# Stepwise replacements in a nanobody against an HPt domain-containing protein

The target was an HPt domain-containing protein from Erythrobacteraceae.

Target sequence: MSADEEWLAPLRAKFAGRLTREVEALRTAWTRRDRETVIDRAHKLAGLAGMLGAPEVGEAALELEETARSGADYAGQLFQLIAAIERARS

Starting nanobody, numbered sequentially along the chain: QVQLQESGGGLVQAGGSLRLSCAASGRTSNIDILGWFRKAPGKEREFVAAIILNFDLAYYADSVKGRFAFSRDNAKNTVYLQMNSLKPEDTAVYYCVAGTGPSPRRYGPEYSTYWGQGTQVTVSS

Structure prediction before any mutation:
């Protein structure tokens, strides 16, 4: 593991622990039809997830962000992101 | 490019405090992670602390936990590391480090790491 990878490893564990709260925030935003919160949460996840060891989460978050910003129905992308988060937690 | 400016180092007696500053300039909008490492003579570089900025999640090395704490001034793009209860073993050059992710394509280009030039912290008995 390179020196750069060593400093990220403890942060990956912290990020993995945070992912449960992110699922809850996404489900709540979807139930409330709060498109802006969905966009914000997806944007933040897309920016970090690959660096912190969860590339599937990053990809799904990017797709959700793009779909939600477009004004399209984003339910499919939302649940794909939640599934990716749950896979990354195992 | 990102440039990092450390400040706040110096000489302090054991038990004292210092506050290190890390100011970022350049393409600061894609900085995702900031951290601190330290290097003492004859020792390998050691992780001290890091923070995930957008999630406000911090991690501290066991040797500094409870004594060092991050704070942040978003208006100034400045991250502070408060160092309390300093010990001679904390003597080192302290380096600020930034991790920048690629654009939203997390599976695309590699992330980049930028290092400051370091600030000396000396803790005397």
């Amino acid at each position: 593991m390179s020196a750069d990878e060593e400093w990220l490893a403890p942060l990956r564990a912290k990020f993995a622990g945070r992912l449960t709260r992110e699922v809850e925030a996404l489900r709540t935003a979807w139930t409330r039809r709060d498109r802006e919160t969905v966009i914000d949460r997806a944007h933040k996840l897309a920016g970090l997830a690959g660096m912190l060891g969860a590339p599937e989460v990053g990809e799904a978050a990017l797709e959700l962000e793009e779909t939600a910003r477009s004004g399209a129905d984003y339910a499919g992308q939302l649940f794909q992101l939640i599934a990716a988060i749950e896979r990354a937690r195992s | 490019q990102v440039q990092l400016q450390e400040s706040g180092g110096g000489l302090v007696q054991a038990g004292g405090s210092l506050r290190l500053s890390c100011a970022a300039s350049g393409r600061t909008s894609n900085i995702d992670i900031l951290g601190w490492f330290r290097k003492a003579p004859g020792k390998e570089r050691e992780f001290v602390a890091a923070i995930i900025l957008n999630f406000d999640l911090a991690y501290y090395a066991d040797s500094v936990k409870g004594r060092f704490a991050f704070s942040r001034d978003n208006a100034k793009n400045t991250v502070y590391l408060q160092m309390n209860s300093l010990k001679p073993e904390d003597t080192a050059v302290y380096y600020c480090v930034a991790g920048t992710g690629p654009s939203p394509r997390r599976y695309g280009p590699e992330y980049s790491t930028y290092w400051g030039q370091g600030t000396q912290v000396t803790v005397s008995s």

All structures and binding effects here were computed, and would need experiments to confirm them.

## Step 1: p.Ile33Thr, p.Phe55Asp, p.Gly99Arg, p.Gly101Asn

In the starting binder, Ile33 lay against target Trp7, Leu11 and Met51. Phe55 met target Phe15, Arg18, Glu22, Lys44 and Leu48, with a backbone hydrogen bond to Arg18. Gly99 and Gly101 grazed target Trp7 and Met51, respectively.

With these replacements, the binder ended up binding far worse in the prediction, and no reliable pose emerged. Burying polar and charged groups against largely greasy surfaces was probably costly. The starting design remained the incumbent, the best so far.

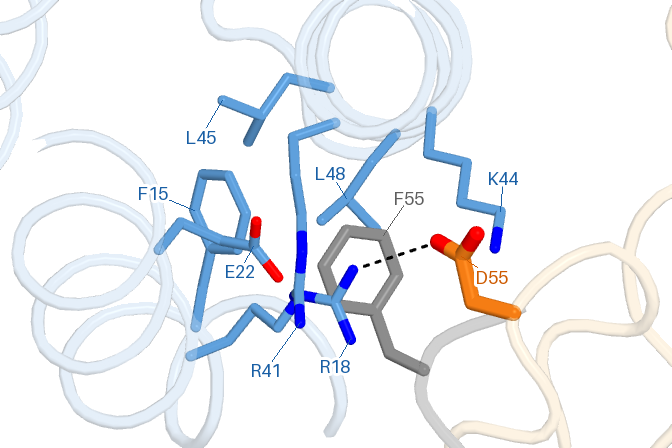
p.Phe55Asp near target Phe15, Arg18, Lys44 and Leu48, with the old side chain gray, the new one orange and target residues blue. Only one of the repeated predictions is pictured each time, with dashes for its possible hydrogen bonds; the text follows the consensus of the predictions, so the two can differ.

## Step 2: p.Asn54Ala, p.Gly99Leu, p.Pro109Thr, p.Tyr111Met

Binder Asn54 brushed target Lys44, Gly99 brushed target Trp7, and Pro109 had no stable partner. Tyr111 rested on target Asp4, Leu8 and Met51.

The predicted outcome for binding was an improvement, and this variant became the incumbent. Ala54 now packed against target Lys44, Leu99 against Trp7, Leu8 and Met51, and Thr109 against Gly50, while Met111 kept Leu8 and Met51. Added nonpolar packing plausibly outweighed losses at binder Ile52 and Phe55, including the hydrogen bond, though no single replacement could be credited.

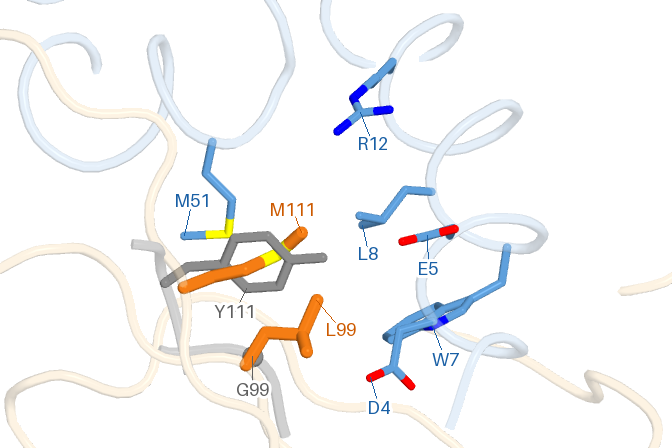
p.Tyr111Met and p.Gly99Leu beside target Asp4, Trp7, Leu8 and Met51.

## Step 3: p.Phe55His, p.Arg105Lys, p.Tyr107Ala, p.Thr109Leu

Binder Phe55 sat among target Arg18, Glu22, Lys44, Leu45 and Leu48. Arg105 skimmed target Leu62, Tyr107 skimmed Glu59, and Thr109 lay on Gly50.

The variant's affinity was estimated to be far lower than the incumbent's, and it could not be placed with confidence. Histidine kept a ring at position 55, but a smaller, more polar one that may have suited the target's leucines poorly.

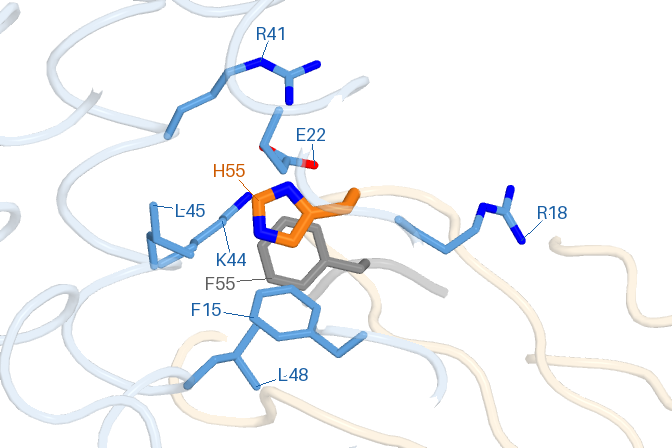
p.Phe55His among target Arg18, Glu22, Lys44, Leu45 and Leu48.

## Step 4: p.Asp32Tyr, p.Ala50Tyr, p.Ile52Thr

Binder Asp32 contacted target Leu48 and Met51, Ala50 contacted Trp7 and Leu11, and Ile52 contacted Leu11 and Leu48.

As for this variant, modelled binding ended up much worse, without a dependable pose. The tyrosines may have overfilled spaces that held smaller residues, while threonine offered the target's leucines less hydrocarbon.

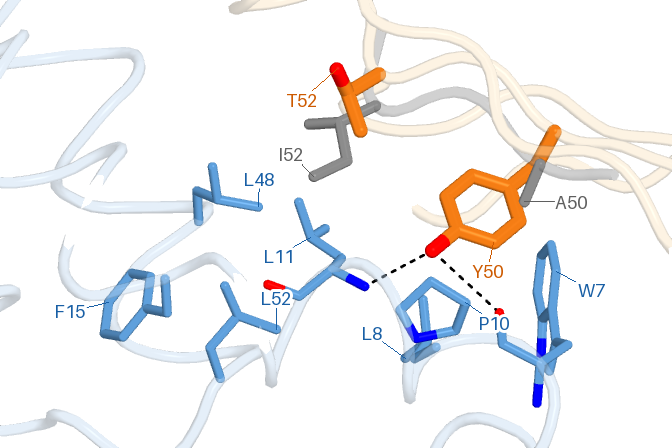
p.Ala50Tyr and p.Ile52Thr near target Trp7, Leu11 and Leu48.

## Step 5: p.Ile33Leu, p.Arg105Thr, p.Met111Asp

Binder Ile33 packed against target Trp7, Leu11 and Met51, and Met111 against Leu8 and Met51. Arg105 only just reached target Leu62.

The computed outcome was a steep decline in binding, with no trustworthy pose. A carboxylate at position 111, facing nonpolar residues, was a likely culprit, although leucine's different branching could also have mattered.

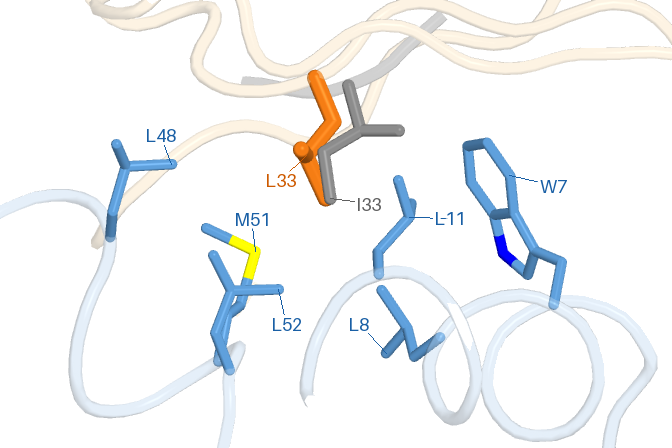
p.Ile33Leu beside target Trp7, Leu11 and Met51.

## Step 6: p.Asp32Gly

Binder Asp32, in CDR1, pressed against target Leu48 and Met51.

The p.Asp32Gly variant's affinity was estimated to be higher than the incumbent's, and it took over. Gly32 hardly reached target Leu48, but binder Ile52 regained target Leu52, Phe55 regained target Phe15, and Tyr107 picked up target Pro55. Removing a charged side chain from a greasy patch probably let the surrounding loops settle closer. A residue can touch the target and still be a burden.

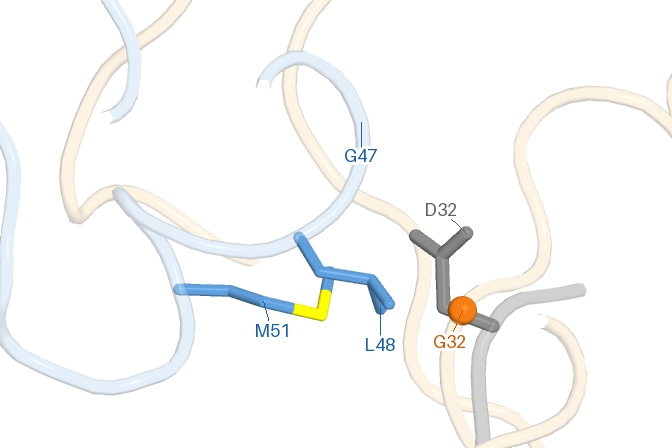
p.Asp32Gly next to target Gly47, Leu48 and Met51.

## Step 7: p.Ile52Asp, p.Ala58Leu, p.Pro104Met, p.Gly108Ser

Binder Ile52 nestled against target Leu11, Leu48 and Leu52. Ala58 grazed target Lys14, Pro104 grazed Leu62, and Gly108 grazed Gly50 and Met51.

The binder ended up with far worse predicted binding, and the replacements were dropped. The pose shifted: Asp52 kept only target Leu48, Leu58 and Ser108 had no steady partners, and Met104 reached target Ala46 and Gly47. Target Trp7 traded binder Phe47 and Ala50 for Thr113 and Trp115. A charge among leucines probably unseated the interface.

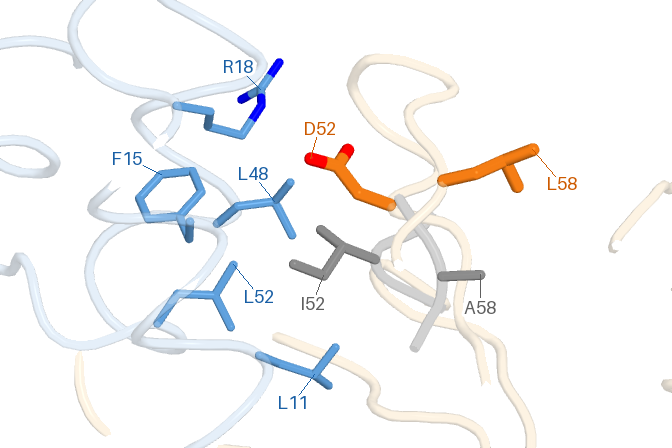
p.Ile52Asp and p.Ala58Leu, with target Leu11, Phe15, Leu48 and Leu52.

## Step 8: p.Pro102Ala

Binder Pro102, in CDR3, made no lasting contact with the target.

The predicted outcome was essentially no change in binding, so the incumbent stayed. Ala102 likewise touched nothing steadily, and binder Tyr107 let go of target Pro55. The proline's rigidity seemed unnecessary here.

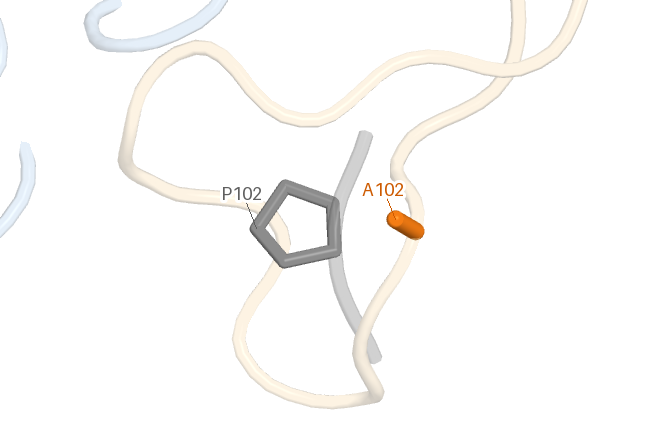
p.Pro102Ala, with no target residue close enough to draw.

## Step 9: p.Ile33Glu, p.Tyr59Leu, p.Pro104Gly, p.Gly108Pro

Binder Ile33 met target Trp7, Leu11, Met51 and Leu52, while Tyr59 covered target Pro10, Leu11 and Lys14. Pro104 brushed target Leu62, and Gly108 brushed Gly50 and Met51.

Affinity was estimated to be far below the incumbent's, and the pose was unresolved. Glutamate probably sat badly in the nonpolar cluster, and moving a proline may also have reshaped CDR3.

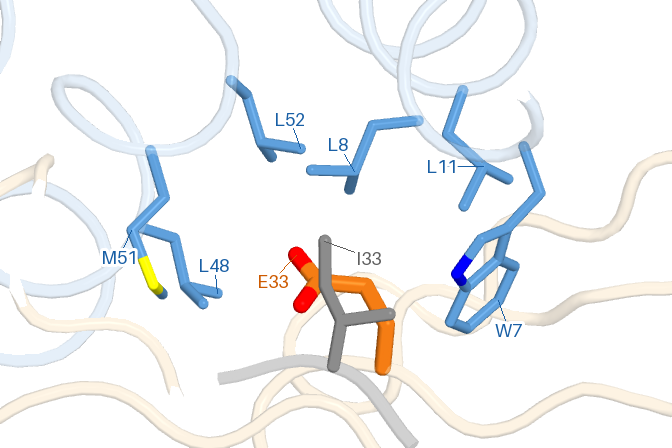
p.Ile33Glu facing target Trp7, Leu11, Met51 and Leu52.

## Step 10: p.Leu57Lys, p.Tyr59Phe, p.Leu99His, p.Tyr107Phe

Binder Leu57 lay along target Lys14 and Arg18, and Tyr59 along Pro10, Leu11 and Lys14. Leu99 met target Trp7 and Leu8, and Tyr107 met Pro55, Gly58 and Glu59.

As for these replacements, the binder was predicted to bind much worse, with no credible pose. Lys57 may have been repelled by its positive neighbours, and His99 brought polarity to a hydrophobic spot. The effect of losing the tyrosine hydroxyls could not be separated out.

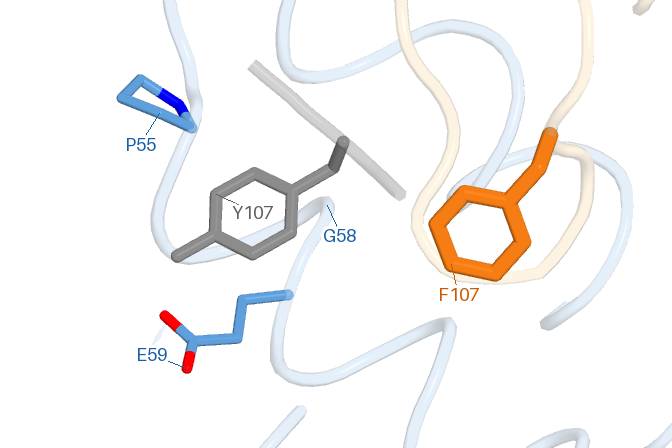
p.Tyr107Phe near target Pro55, Gly58 and Glu59, with the variant laid onto the earlier design's pose.

## Step 11: p.Glu110Lys

Binder Glu110 had no steady partner on the target.

The charge was reversed, and the computed outcome was no appreciable change in binding. Lys110 also stayed clear of the target, which probably explained the tolerance, although binder Tyr107 lost target Pro55 and Gly58. The incumbent was retained.

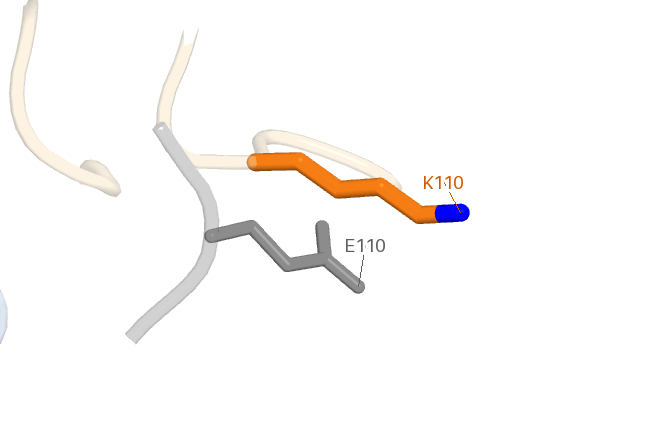
p.Glu110Lys, with the old binder laid onto the new pose and no target residue near enough to draw.

## Step 12: p.Gly108Ser

Binder Gly108 lightly touched target Gly50 and Met51.

The p.Gly108Ser variant's affinity was estimated to be close to that of the incumbent, which stayed. Ser108 made no stable contact, and binder Tyr107 again lost target Pro55 and Gly58, suggesting that those contacts contributed little.

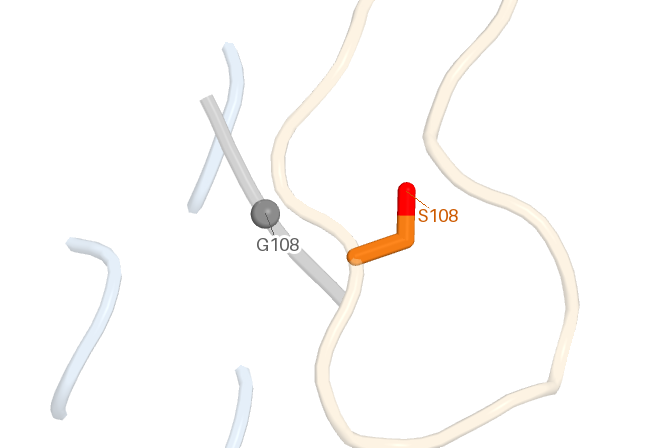
p.Gly108Ser, with the old binder laid onto the new pose and no target residue within drawing range.

## Step 13: p.Ile33Gln, p.Ala58Val, p.Tyr59Pro, p.Tyr107Trp

Binder Ile33 occupied the cluster of target Trp7, Leu11, Met51 and Leu52, and Ala58 skimmed target Lys14. Tyr59 rested on target Pro10, Leu11 and Lys14, and Tyr107 on Pro55, Gly58 and Glu59.

The binder ended up binding far worse in the model and could not be reliably placed. Glutamine put a polar amide into the cluster, while proline removed an aromatic ring and may have distorted the strand flanking CDR2.

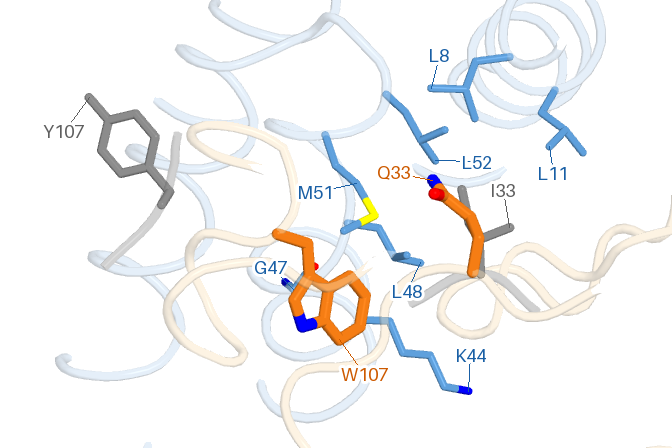
p.Tyr107Trp and p.Ile33Gln with target Leu11, Leu48, Met51 and Leu52, the variant laid onto the earlier design's pose.

## Step 14: p.Phe55Ser, p.Tyr59Trp, p.Tyr107Phe

Binder Phe55 was surrounded by target Phe15, Arg18, Glu22, Lys44, Leu45 and Leu48. Tyr59 still met target Pro10, Leu11 and Lys14, and Tyr107 met Pro55, Gly58 and Glu59.

The predicted outcome was a sharp decline in binding, with the pose uncertain. Serine probably left the phenylalanine's site mostly empty, and the larger Trp59 may have added crowding.

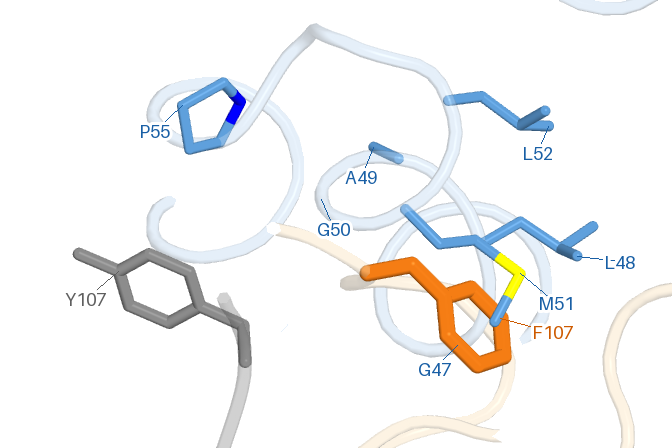
p.Tyr107Phe near target Gly50, Met51 and Pro55, with the variant laid onto the earlier design's pose.

## Step 15: p.Leu57Trp, p.Tyr107Ser, p.Thr109Leu

Binder Leu57 contacted target Lys14 and Arg18, Tyr107 contacted Pro55, Gly58 and Glu59, and Thr109 contacted Gly50.

The variant's affinity was estimated to be lower than the incumbent's, so it was set aside. Trp57 reached target Phe15, Arg18 and Glu22, but Ser107 and Leu109 held nothing steadily. Although binder Leu99 gained target Met51, binder Phe47 and Ala50 lost target Trp7, and Ile52 lost Leu11. The new contacts apparently did not repay these losses.

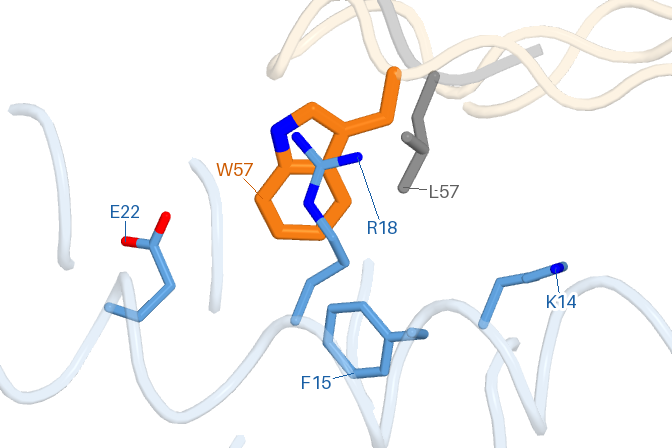
p.Leu57Trp beside target Lys14, Phe15, Arg18 and Glu22.

## Step 16: p.Leu34Val, p.Gly101Pro, p.Gly108Ser

Binder Leu34 had no stable target contact. Gly101 grazed target Met51, and Gly108 grazed Gly50 and Met51.

With these replacements, the binder ended up binding better in the prediction and became the incumbent. Pro101 packed against target Met51, which binder Ile33 gave up. Val34 stayed off the target, and Ser108 still only grazed it. Proline may have added nonpolar surface and stiffened CDR3. Since p.Gly108Ser alone had been neutral, the gain likely involved the other replacements, but neither was tested alone.

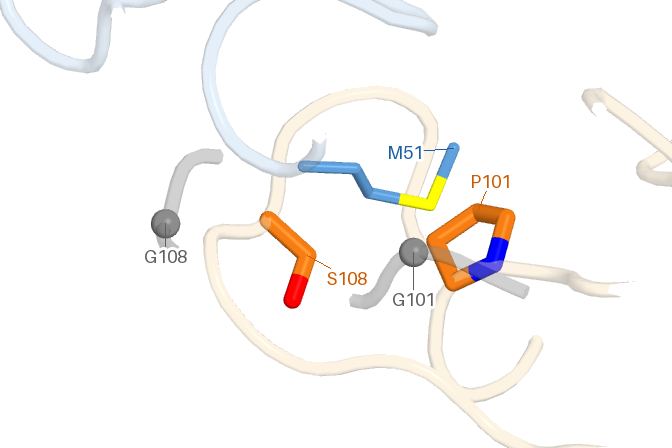
p.Gly108Ser and p.Gly101Pro with target Met51.

## The final design

The best design overall carried the replacements from steps 2, 6 and 16. It was predicted to bind far better than the start, with moderate confidence in its modelled interface.

Final sequence: QVQLQESGGGLVQAGGSLRLSCAASGRTSNIGIVGWFRKAPGKEREFVAAIILAFDLAYYADSVKGRFAFSRDNAKNTVYLQMNSLKPEDTAVYYCVALTPPSPRRYSTEMSTYWGQGTQVTVSS

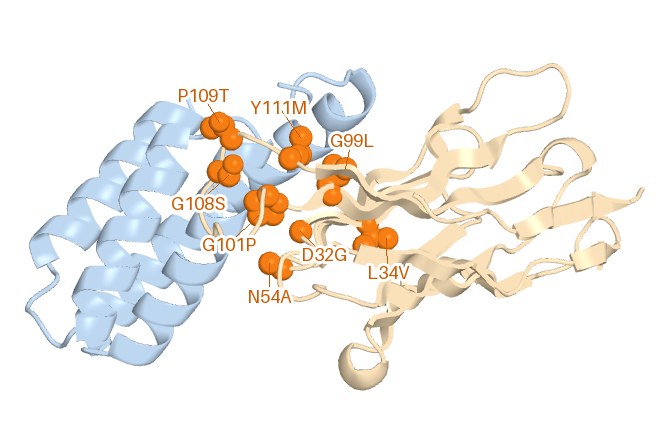
The whole final complex, with the target pale blue, the binder pale orange and side chains that differ from the start as orange spheres.

## What this target wants from a binder

The predictions favored nonpolar cover for the target's helical patch of Trp7, Leu8, Leu11, Leu48, Met51 and Leu52. On the binder, this came from aromatic Phe37 and Phe47, small Ala50, and aliphatic Ile33, Ile52, Leu99, Pro101 and Met111. Binder Phe55 filled the neighbouring site around target Phe15, Leu45 and Leu48, and regained its backbone hydrogen bond to Arg18. Leu57 and Tyr59 flanked it, while Tyr107 and Thr109 lay by target Gly50.

Glycine was preferred over aspartate at binder position 32, the only gain traced to a single replacement. Positions 102, 108 and 110 tolerated the changes tried singly. The predictions argued against polar or charged replacements at binder positions 33, 52, 55, 99 and 111, and against bulk at 32 and 50, though each of these warnings came from variants with several replacements.